# Designing a minibinder for a translation elongation factor-like protein

The target is a translation elongation factor-like protein from the Terrabacteria group.

Target sequence: MTEFQVQGIKVGNVEEFRWRFMDALIRLDMSLRVGDKVQIVGPDTDFRQTIRQIRVYHEKVKRGKPGQRVWVPVEEHVRPGDAVVVISRPEEGPRQRLGSA

Starting binder sequence: MSEREREREREAEGRKRRLGRALERMRRESGLYSPSVEFQVQKYVITGDPDSGRRLIRSLRRFARRNPEARELAEAFIAVVEELLEEAARQ

This is the structural model for those sequences.
């Protein structure tokens, strides 16, 4: 197996995982945004996903802020302690595609 | 409910049945438990996303590497996942 590791910004750690909701509670040290591509990594964990939803308590938000604990649906099984690293963040808004292609 | 919606429900139910049967067989015949495989089965059953199916294949390959005695079971399971992915791609 070959993995490409991209230098990124660690934004937090998984505190809890819930089977019923297939989501993880992440304690944030840095902002996490809907649309971010993250790598979640730990002793038994290594995968990437796009963040599609973030909840603070019961509210959907577009951004989790430093110091918050957020619920995030996960694409693969995670464990407490796993690091969450933002590896790319899409540009704000959809307008950039007109000029670049 | 439209006919198109009924078709999607049949496809989702078939996916659930085929993946559940494969998972049950692998657990029973191997005697092994993998949280990663179980999670990915549940995720692919619920979402139907090709990405979830590909993640399930990766999880099964890892399982086979760690458990050579269950390699044939894992490969049979992968074949089921590949078939489902191919069927979805024909849409």
């Amino acid at each position: 197996m070959t993995e490409f590791q991209v230098q990124g910004i660690k934004v937090g750690n998984v505190e809890e995982f819930r089977w019923r909701f297939m989501d993880a509670l992440i304690r944030l040290d840095m902002s996490l945004r809907v649309g971010d591509k993250v790598q979640i990594v730990g002793p038994d964990t290594d995968f990437r996903q796009t963040i599609r939803q973030i909840r603070v308590y019961h509210e959907k938000v577009k951004r989790g802020k430093p110091g918050q604990r957020v619920w995030v649906p996960v694409e693969e099984h995670v464990r407490p302690g796993d690091a969450v690293v933002v590896i790319s963040r899409p540009e704000e808004g959809p307008r950039q595609r007109l000029g670049s292609a | 409910m439209s006919e198109r919606e009924r078709e999607r429900e049949r496809e989702a139910e078939g996916r659930k049945r085929r993946l559940g049967r494969a998972l049950e067989r692998m657990r029973r015949e191997s005697g092994l438990y993998s949280p990663s495989v179980e999670f990915q089965v549940q995720k692919y059953v619920i979402t139907g996303d090709p990405d979830s199916g590909r993640r399930l294949i990766r999880s099964l390959r890892r399982f086979a590497r760690r458990n050579p005695e269950a390699r044939e079971l894992a490969e049979a399971f992968i074949a089921v996942v590949e078939e489902l992915l191919e069927e979805a791609a024909r849409q």

All structures and binding outcomes here are computed predictions, not measurements.

## Variant 1

Q: In the binder's second helix, Glu38 rests on target Trp19, while Phe39 nestles among target Phe17, Trp19, Met22 and Val74 through His77. Would a variant swapping glutamate 38 to aspartate and phenylalanine 39 to leucine bind more or less tightly than the starting design?

A: Far less tightly, by prediction, and no reliable complex emerges. Both side chains shrink and may leave gaps, though their effects cannot be separated here.

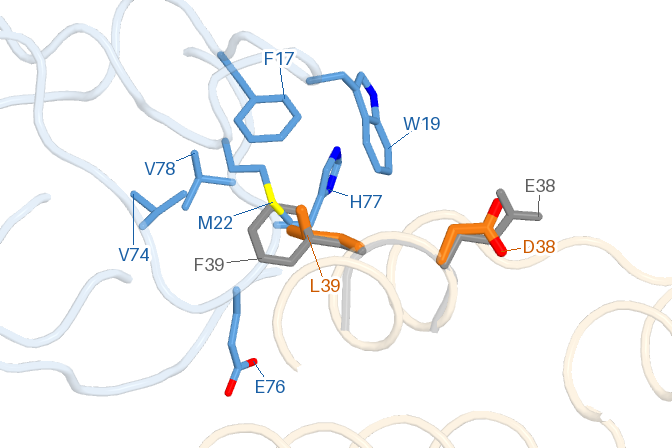
Aspartate 38 and leucine 39 (orange) overlaid on the earlier pose, with the old side chains in gray and target residues, including Trp19 and Met22, in blue. Throughout, dashed lines are the polar contacts of just the one model drawn; only those that persist from model to model count as bonds in the text.

## Variant 2

Q: Arg58, in the binder's third helix, forms a salt bridge with target Glu76. Is arginine 58 to lysine an improvement?

A: No, it is a predicted step backward. Lysine only grazes Glu76, and binder Gln42 and Arg55 lose their packing against target Met22 and Glu76, respectively. Positive charge alone seems insufficient.

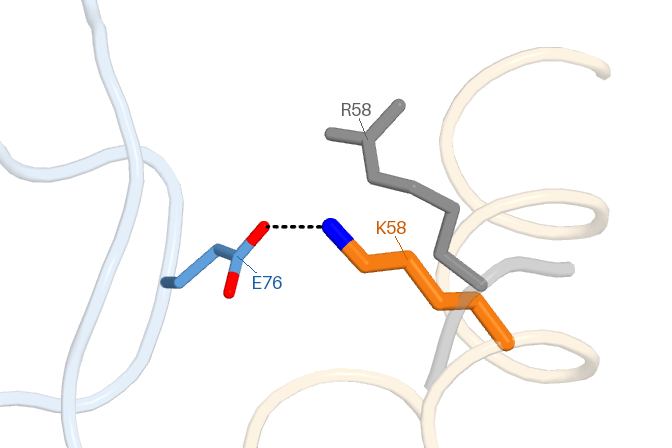
Arginine 58 to lysine, with target Glu76.

## Variant 3

Q: Binder Arg55, also in the third helix, hydrogen-bonds to the backbone of target Arg48, lies against Glu75 and Glu76, and pairs with Glu76's charge. Does arginine 55 to tyrosine reduce the binder's hold?

A: Yes, the predicted hold drops sharply, leaving no dependable pose. A stiff, neutral ring probably cannot replace a flexible, positive side chain beside two glutamates.

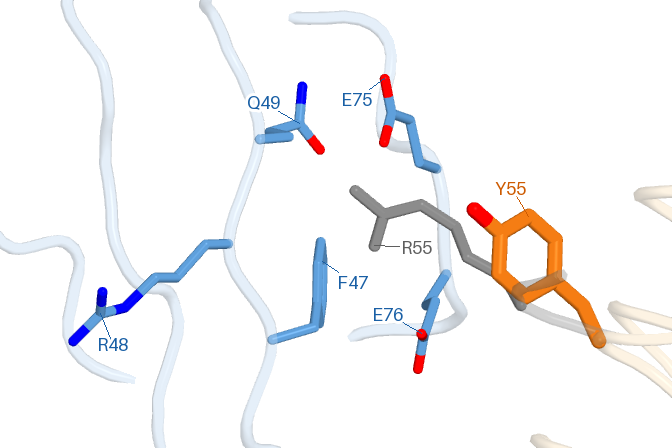
Arginine 55 to tyrosine, with target Arg48, Glu75 and Glu76.

## Variant 4

Q: Ser36, in the binder's second helix, just brushes target His77. How does serine 36 to glutamate alter recognition?

A: Predicted recognition worsens greatly, and the binder's placement becomes uncertain. Glutamate may be too bulky here, or be repelled by target Glu76.

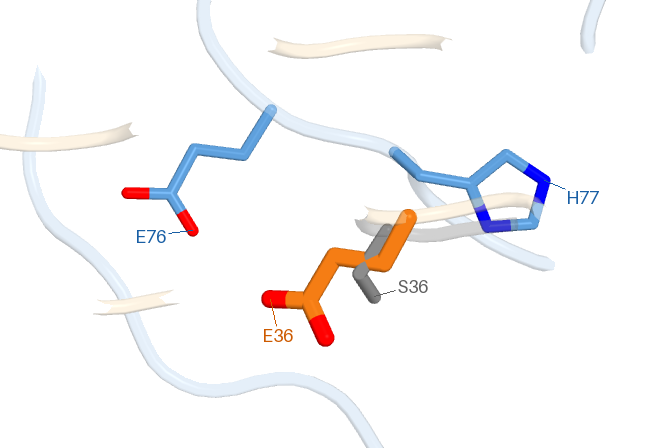
Serine 36 to glutamate, overlaid on the earlier pose near target Glu76 and His77.

## Variant 5

Q: Binder Gln40, in the second helix, hydrogen-bonds to the backbone of target Glu75 and leans on Glu76. Would glutamine 40 to arginine strengthen the grip?

A: No, the modelled grip is much weaker, with no convincing pose. A positive charge looks attractive here, but arginine may be too long for the space.

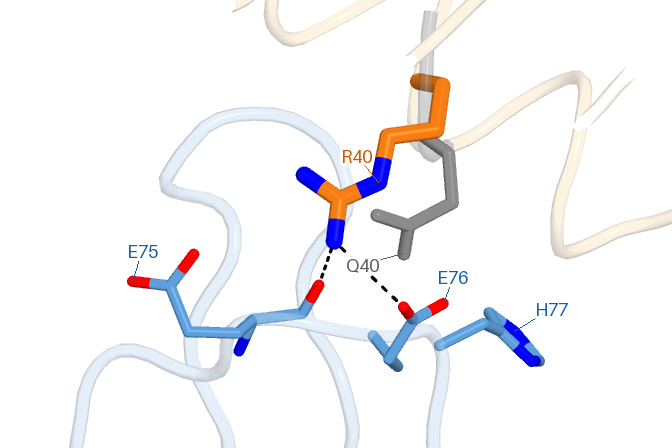
Glutamine 40 to arginine, with target Glu75, Glu76 and His77.

## Variant 6

Q: Suppose the budget covers only variants that improve binding. Does serine 36 to alanine, where the binder lightly touches target His77, qualify?

A: It qualifies: predicted binding goes up, and this variant becomes the current lead. Alanine touches His77 just as lightly, so contacts do not explain the gain. Its preference for helices may steady this stretch of the binder.

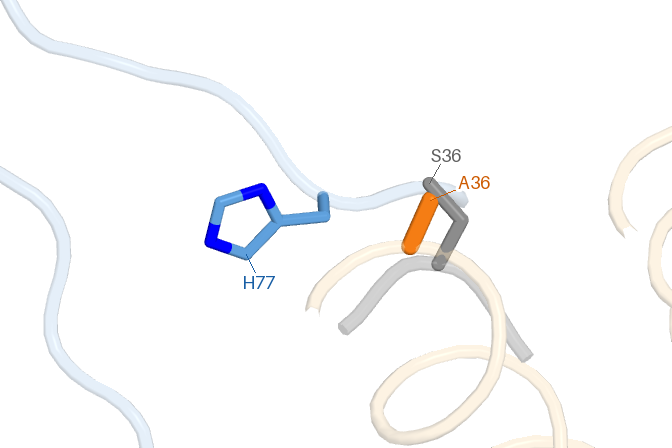
Serine 36 to alanine, with target His77.

## Variant 7

Q: Binder Phe39 sits between target Trp19 and the Val74 to His77 loop, while the binder's third-helix Arg66 forms a salt bridge with target Asp44. Would phenylalanine 39 to tyrosine with arginine 66 to leucine bind better or worse than the current lead?

A: Much worse, the prediction says, with no trustworthy complex. The added hydroxyl may crowd the ring's site, and leucine cannot form a salt bridge. Either could be responsible.

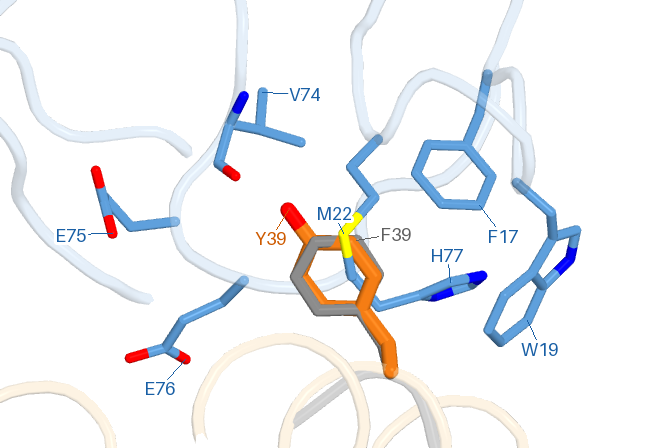
Phenylalanine 39 to tyrosine, overlaid on the earlier pose among target Trp19, Met22 and His77.

## Variant 8

Q: In the current lead, binder Gln40 still hydrogen-bonds to the backbone of target Glu75. Is glutamine 40 to asparagine an improvement?

A: No, it is a large predicted setback. Asparagine barely reaches Glu75 and Glu76. The shorter amide apparently gives up the hydrogen bond without offering useful packing in return.

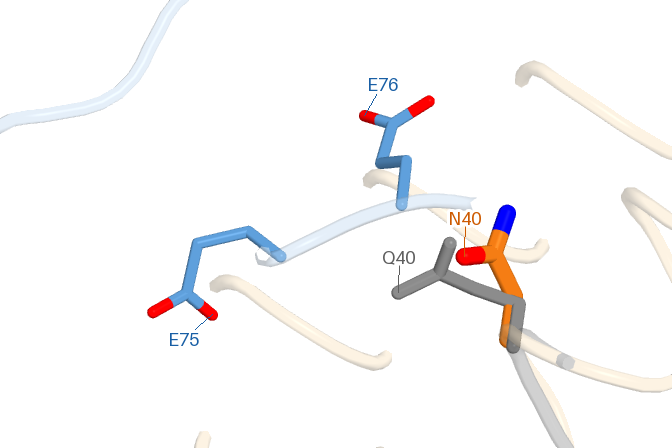
Glutamine 40 to asparagine, with target Glu75 and Glu76.

## Variant 9

Q: Binder Arg55 links the target's Arg48 backbone with Glu75 and Glu76. Does arginine 55 to alanine loosen the hold?

A: Yes, the computed hold is far looser. Alanine makes no lasting target contact, and binder Lys43 loses its hydrogen bond to target Val74 and its packing on Glu75. Binder Asp51 no longer sits near the like-charged Glu75, but any relief is outweighed. Arg55 seems to anchor its neighbours too.

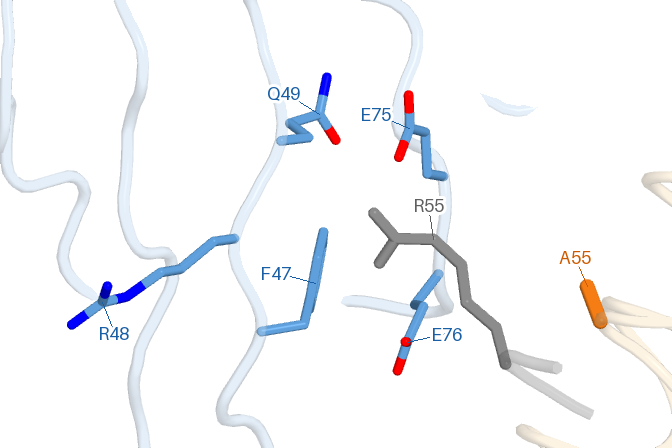
Arginine 55 to alanine, with target Arg48, Glu75 and Glu76.

## Variant 10

Q: Pro35, in the binder's second helix, rests against target Trp19 and His77, and binder Arg58 pairs with target Glu76. How do proline 35 to glutamine and arginine 58 to histidine alter recognition?

A: Recognition is predicted to worsen substantially. Gln35 keeps proline's contacts and adds a hydrogen bond to target Arg79. However, His58 has no stable target contact, and binder Arg66 loses its bridge to target Asp44. The lost salt bridges may outweigh the new bond, though neither swap is tested alone.

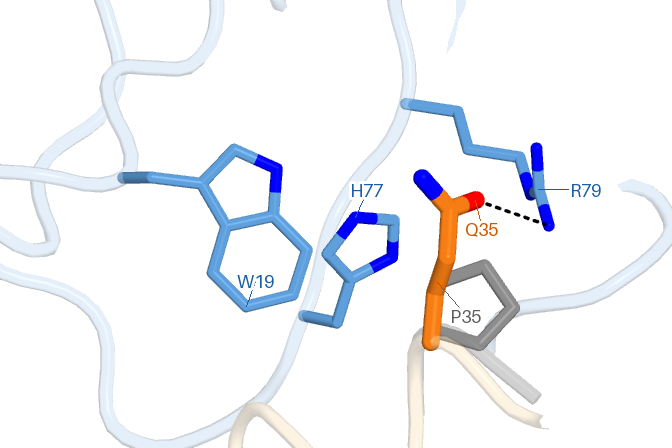
Proline 35 to glutamine, with target Trp19, His77 and Arg79.

## Variant 11

Q: Binder Arg58 still pairs with target Glu76. Would arginine 58 to lysine strengthen the grip now that Ala36 is present?

A: No, the predicted grip weakens. This time lysine keeps the salt bridge, so contacts alone do not explain the loss. Arginine's broad, forked tip may engage the carboxylate better than a single amino group.

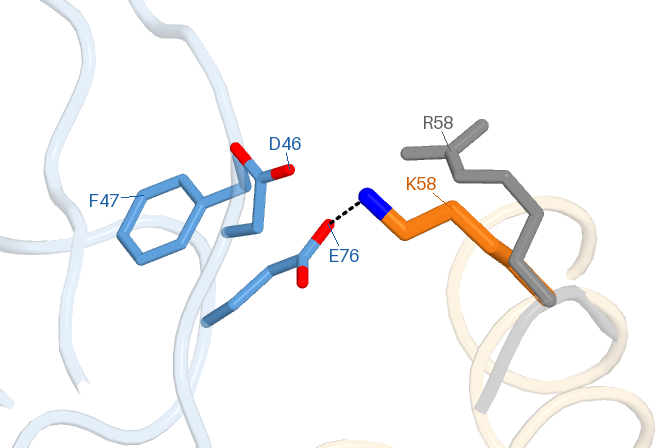
Arginine 58 to lysine, with target Asp46, Phe47 and Glu76.

## Variant 12

Q: In the current lead, binder Glu38 only skims target Trp19, and binder Gln40 bonds to the backbone of target Glu75. Do glutamate 38 to glutamine and glutamine 40 to leucine earn a place in a budget reserved for improvements?

A: They do: predicted binding rises, and both swaps join Ala36 in the current lead. Gln38 settles against Trp19, while Leu40 gives up the hydrogen bond and packs against target Glu76. Nonpolar contact with that glutamate's carbon chain may repay the lost bond, but the gain belongs to the pair.

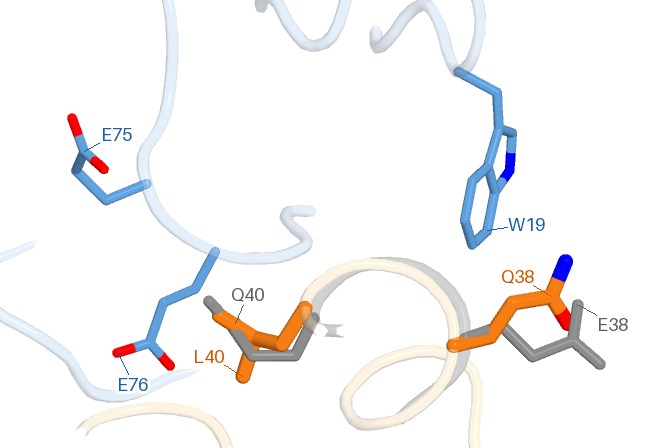
Glutamate 38 to glutamine and glutamine 40 to leucine, with target Trp19, Glu75 and Glu76.

## Variant 13

Q: Binder Ala36 brushes target His77. In the same helix, Lys43 lies against target Met22 and Glu75 and hydrogen-bonds to the Val74 backbone. Would alanine 36 to glutamine with lysine 43 to valine bind better or worse?

A: Far worse in the model, which finds no settled pose. Valine lacks lysine's reach and hydrogen-bonding tip, and glutamine may crowd position 36. Both could contribute.

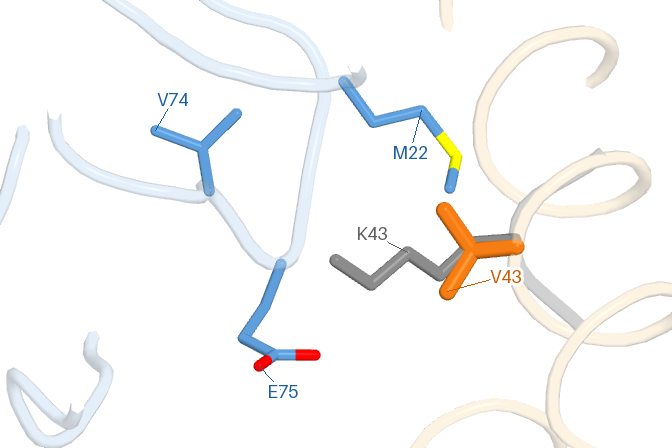
Lysine 43 to valine, overlaid on the earlier pose beside target Met22, Val74 and Glu75.

## Variant 14

Q: Binder Phe39 touches target Phe17, Trp19, Met22 and the Val74 to His77 loop. Is phenylalanine 39 to leucine, by itself, an improvement?

A: No, predicted binding falls steeply, and no reliable complex forms. Leucine is hydrophobic too, but probably cannot fill the site as phenylalanine's flat ring does.

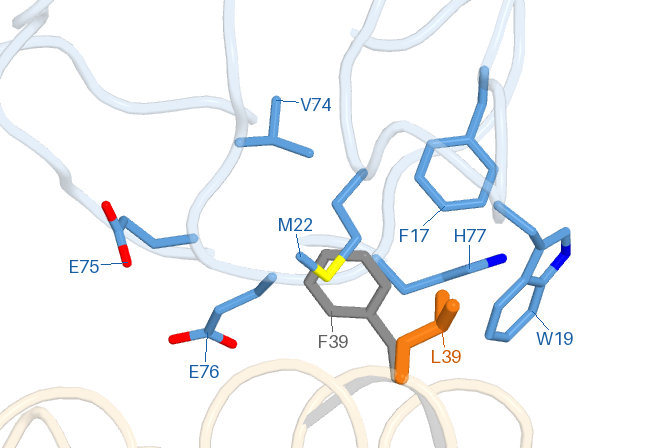
Phenylalanine 39 to leucine, overlaid on the earlier pose among target Phe17, Trp19 and Met22.

## Variant 15

Q: Arg17, in the binder's first helix, has no regular target contact, while binder Gln38 rests on target Trp19. Do arginine 17 to glutamate and glutamine 38 to glutamate reduce the hold?

A: No, the predicted hold is about the same, and the current lead stays. Glu17 makes no lasting contact, and Glu38 still packs on Trp19. Binder Phe39 loses touch with target Val74, and binder Arg58 loses its bridge to Glu76, at no clear net cost. Restoring Glu38 so cheaply hints that Leu40 drove the earlier gain, although the accompanying swap at 17 leaves doubt.

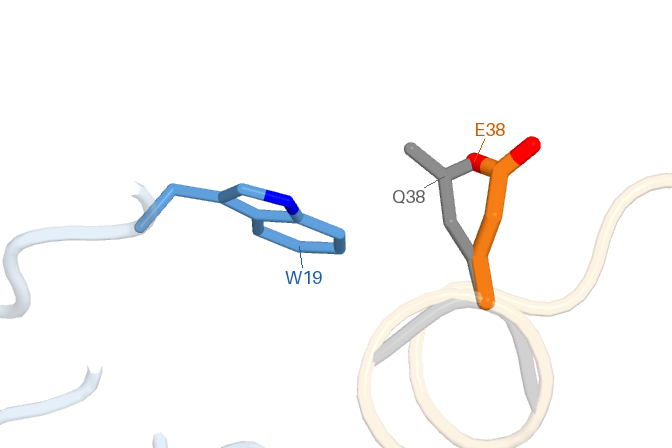
Glutamine 38 to glutamate, with target Trp19.

## Variant 16

Q: Binder Phe39 fills the space beside target Trp19 and Met22, and binder Arg58 pairs with target Glu76. How do phenylalanine 39 to histidine and arginine 58 to proline alter recognition?

A: Modelled recognition deteriorates badly, leaving no credible pose. Histidine is smaller and more polar than phenylalanine, while proline removes a charge and may kink the third helix. Their shares of the loss are unknown.

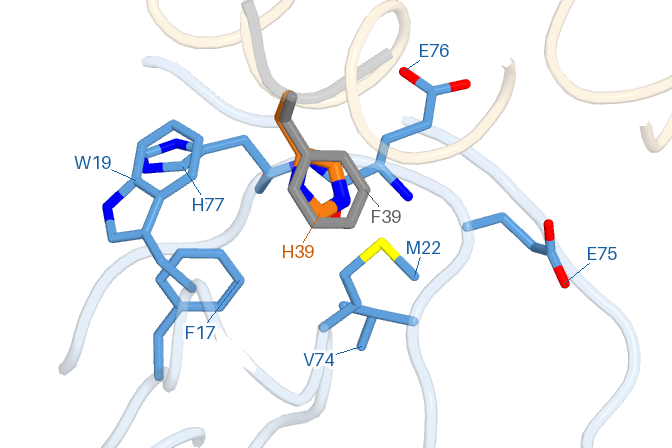
Phenylalanine 39 to histidine, overlaid on the earlier pose among target Trp19, Met22 and His77.

## Variant 17

Q: Binder Arg58 bridges to target Glu76, while Arg62, a helical turn away, has no steady partner on the target. Would arginine 58 to glutamine with arginine 62 to glutamate strengthen the grip?

A: No, the predicted grip is far weaker and the pose uncertain. Together the swaps remove positive charge and add negative charge, which probably suits target Asp44 and Glu76 poorly.

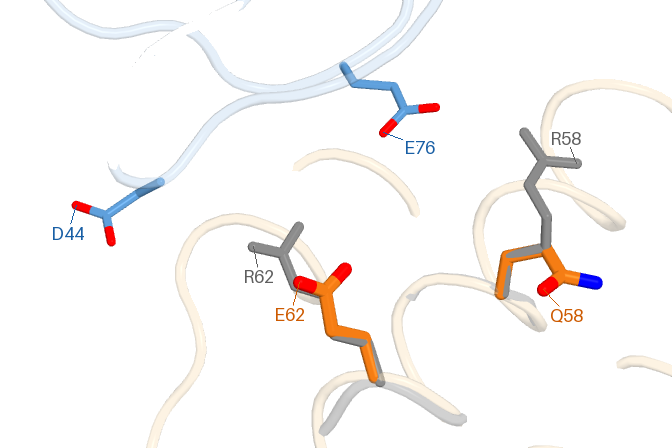
Arginine 58 to glutamine and arginine 62 to glutamate, overlaid on the earlier pose near target Asp44 and Glu76.

## Variant 18

Q: Binder Phe39 is surrounded by target Phe17, Trp19, Met22 and the Val74 to His77 loop. If only improvements are worth making, does phenylalanine 39 to tryptophan qualify?

A: It does not: predicted binding plunges, with no dependable placement. The double ring is probably too large. Since leucine also fares poorly, the site appears selective for shape.

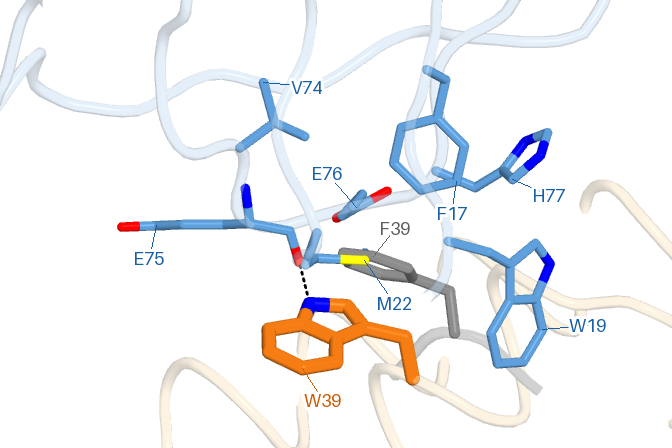
Phenylalanine 39 to tryptophan, with target Phe17, Trp19, Met22 and His77.

## Variant 19

Q: Binder Phe39 and Lys43 both touch target Met22 and Glu75, and Lys43 bonds to the Val74 backbone. Would phenylalanine 39 to tyrosine with lysine 43 to glutamine bind better or worse?

A: Much worse, by prediction, with no convincing complex. The hydroxyl may not fit, and glutamine lacks lysine's length and charge. Neither swap is isolated.

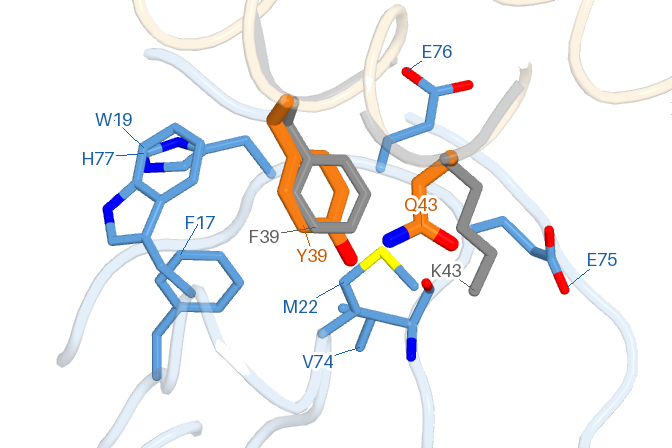
Phenylalanine 39 to tyrosine and lysine 43 to glutamine, overlaid on the earlier pose near target Met22, Val74 and Glu75.

## What the target wants

The best design is variant 12, carrying serine 36 to alanine, glutamate 38 to glutamine and glutamine 40 to leucine. Its interface is confidently modelled, and it is predicted to bind far better than the starting design.

Final binder sequence: MSEREREREREAEGRKRRLGRALERMRRESGLYSPAVQFLVQKYVITGDPDSGRRLIRSLRRFARRNPEARELAEAFIAVVEELLEEAARQ

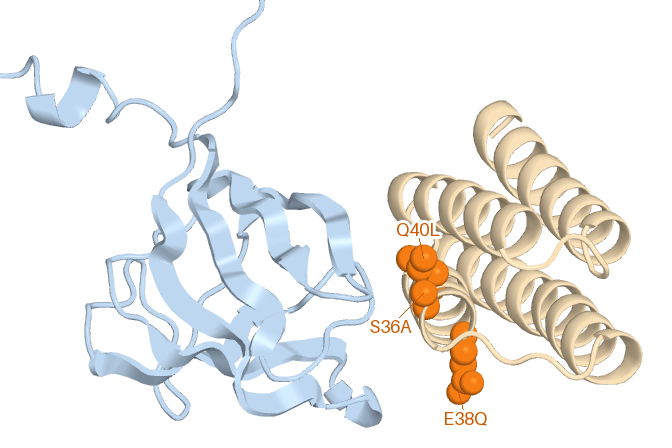
The final complex, with the target in pale blue, the binder in pale orange and the changed side chains as orange spheres.

The predictions favor phenylalanine at binder position 39, fitted among target Phe17, Trp19, Met22 and the Val74 to His77 loop. Around it, binder Pro35 and Gln38 cover target Trp19, Gln42 bonds to that residue's backbone, and Gln42, Lys43 and Ile46 rest on target Met22. Lys43 also bonds to the target's Val74 backbone and seems worth keeping, though it is only ever swapped alongside another residue.

Facing target Glu76, the predictions favor arginine at binder positions 55 and 58, with Arg55 also reaching the target's Arg48 backbone. They prefer a small alanine at binder position 36 and leucine at 40, where glutamine or glutamate can accompany it at 38.

The changes they disfavor are resizing the binder's Phe39, replacing Arg55 or Arg58 (even with lysine at 58), placing glutamate at 36, and putting arginine or asparagine at 40.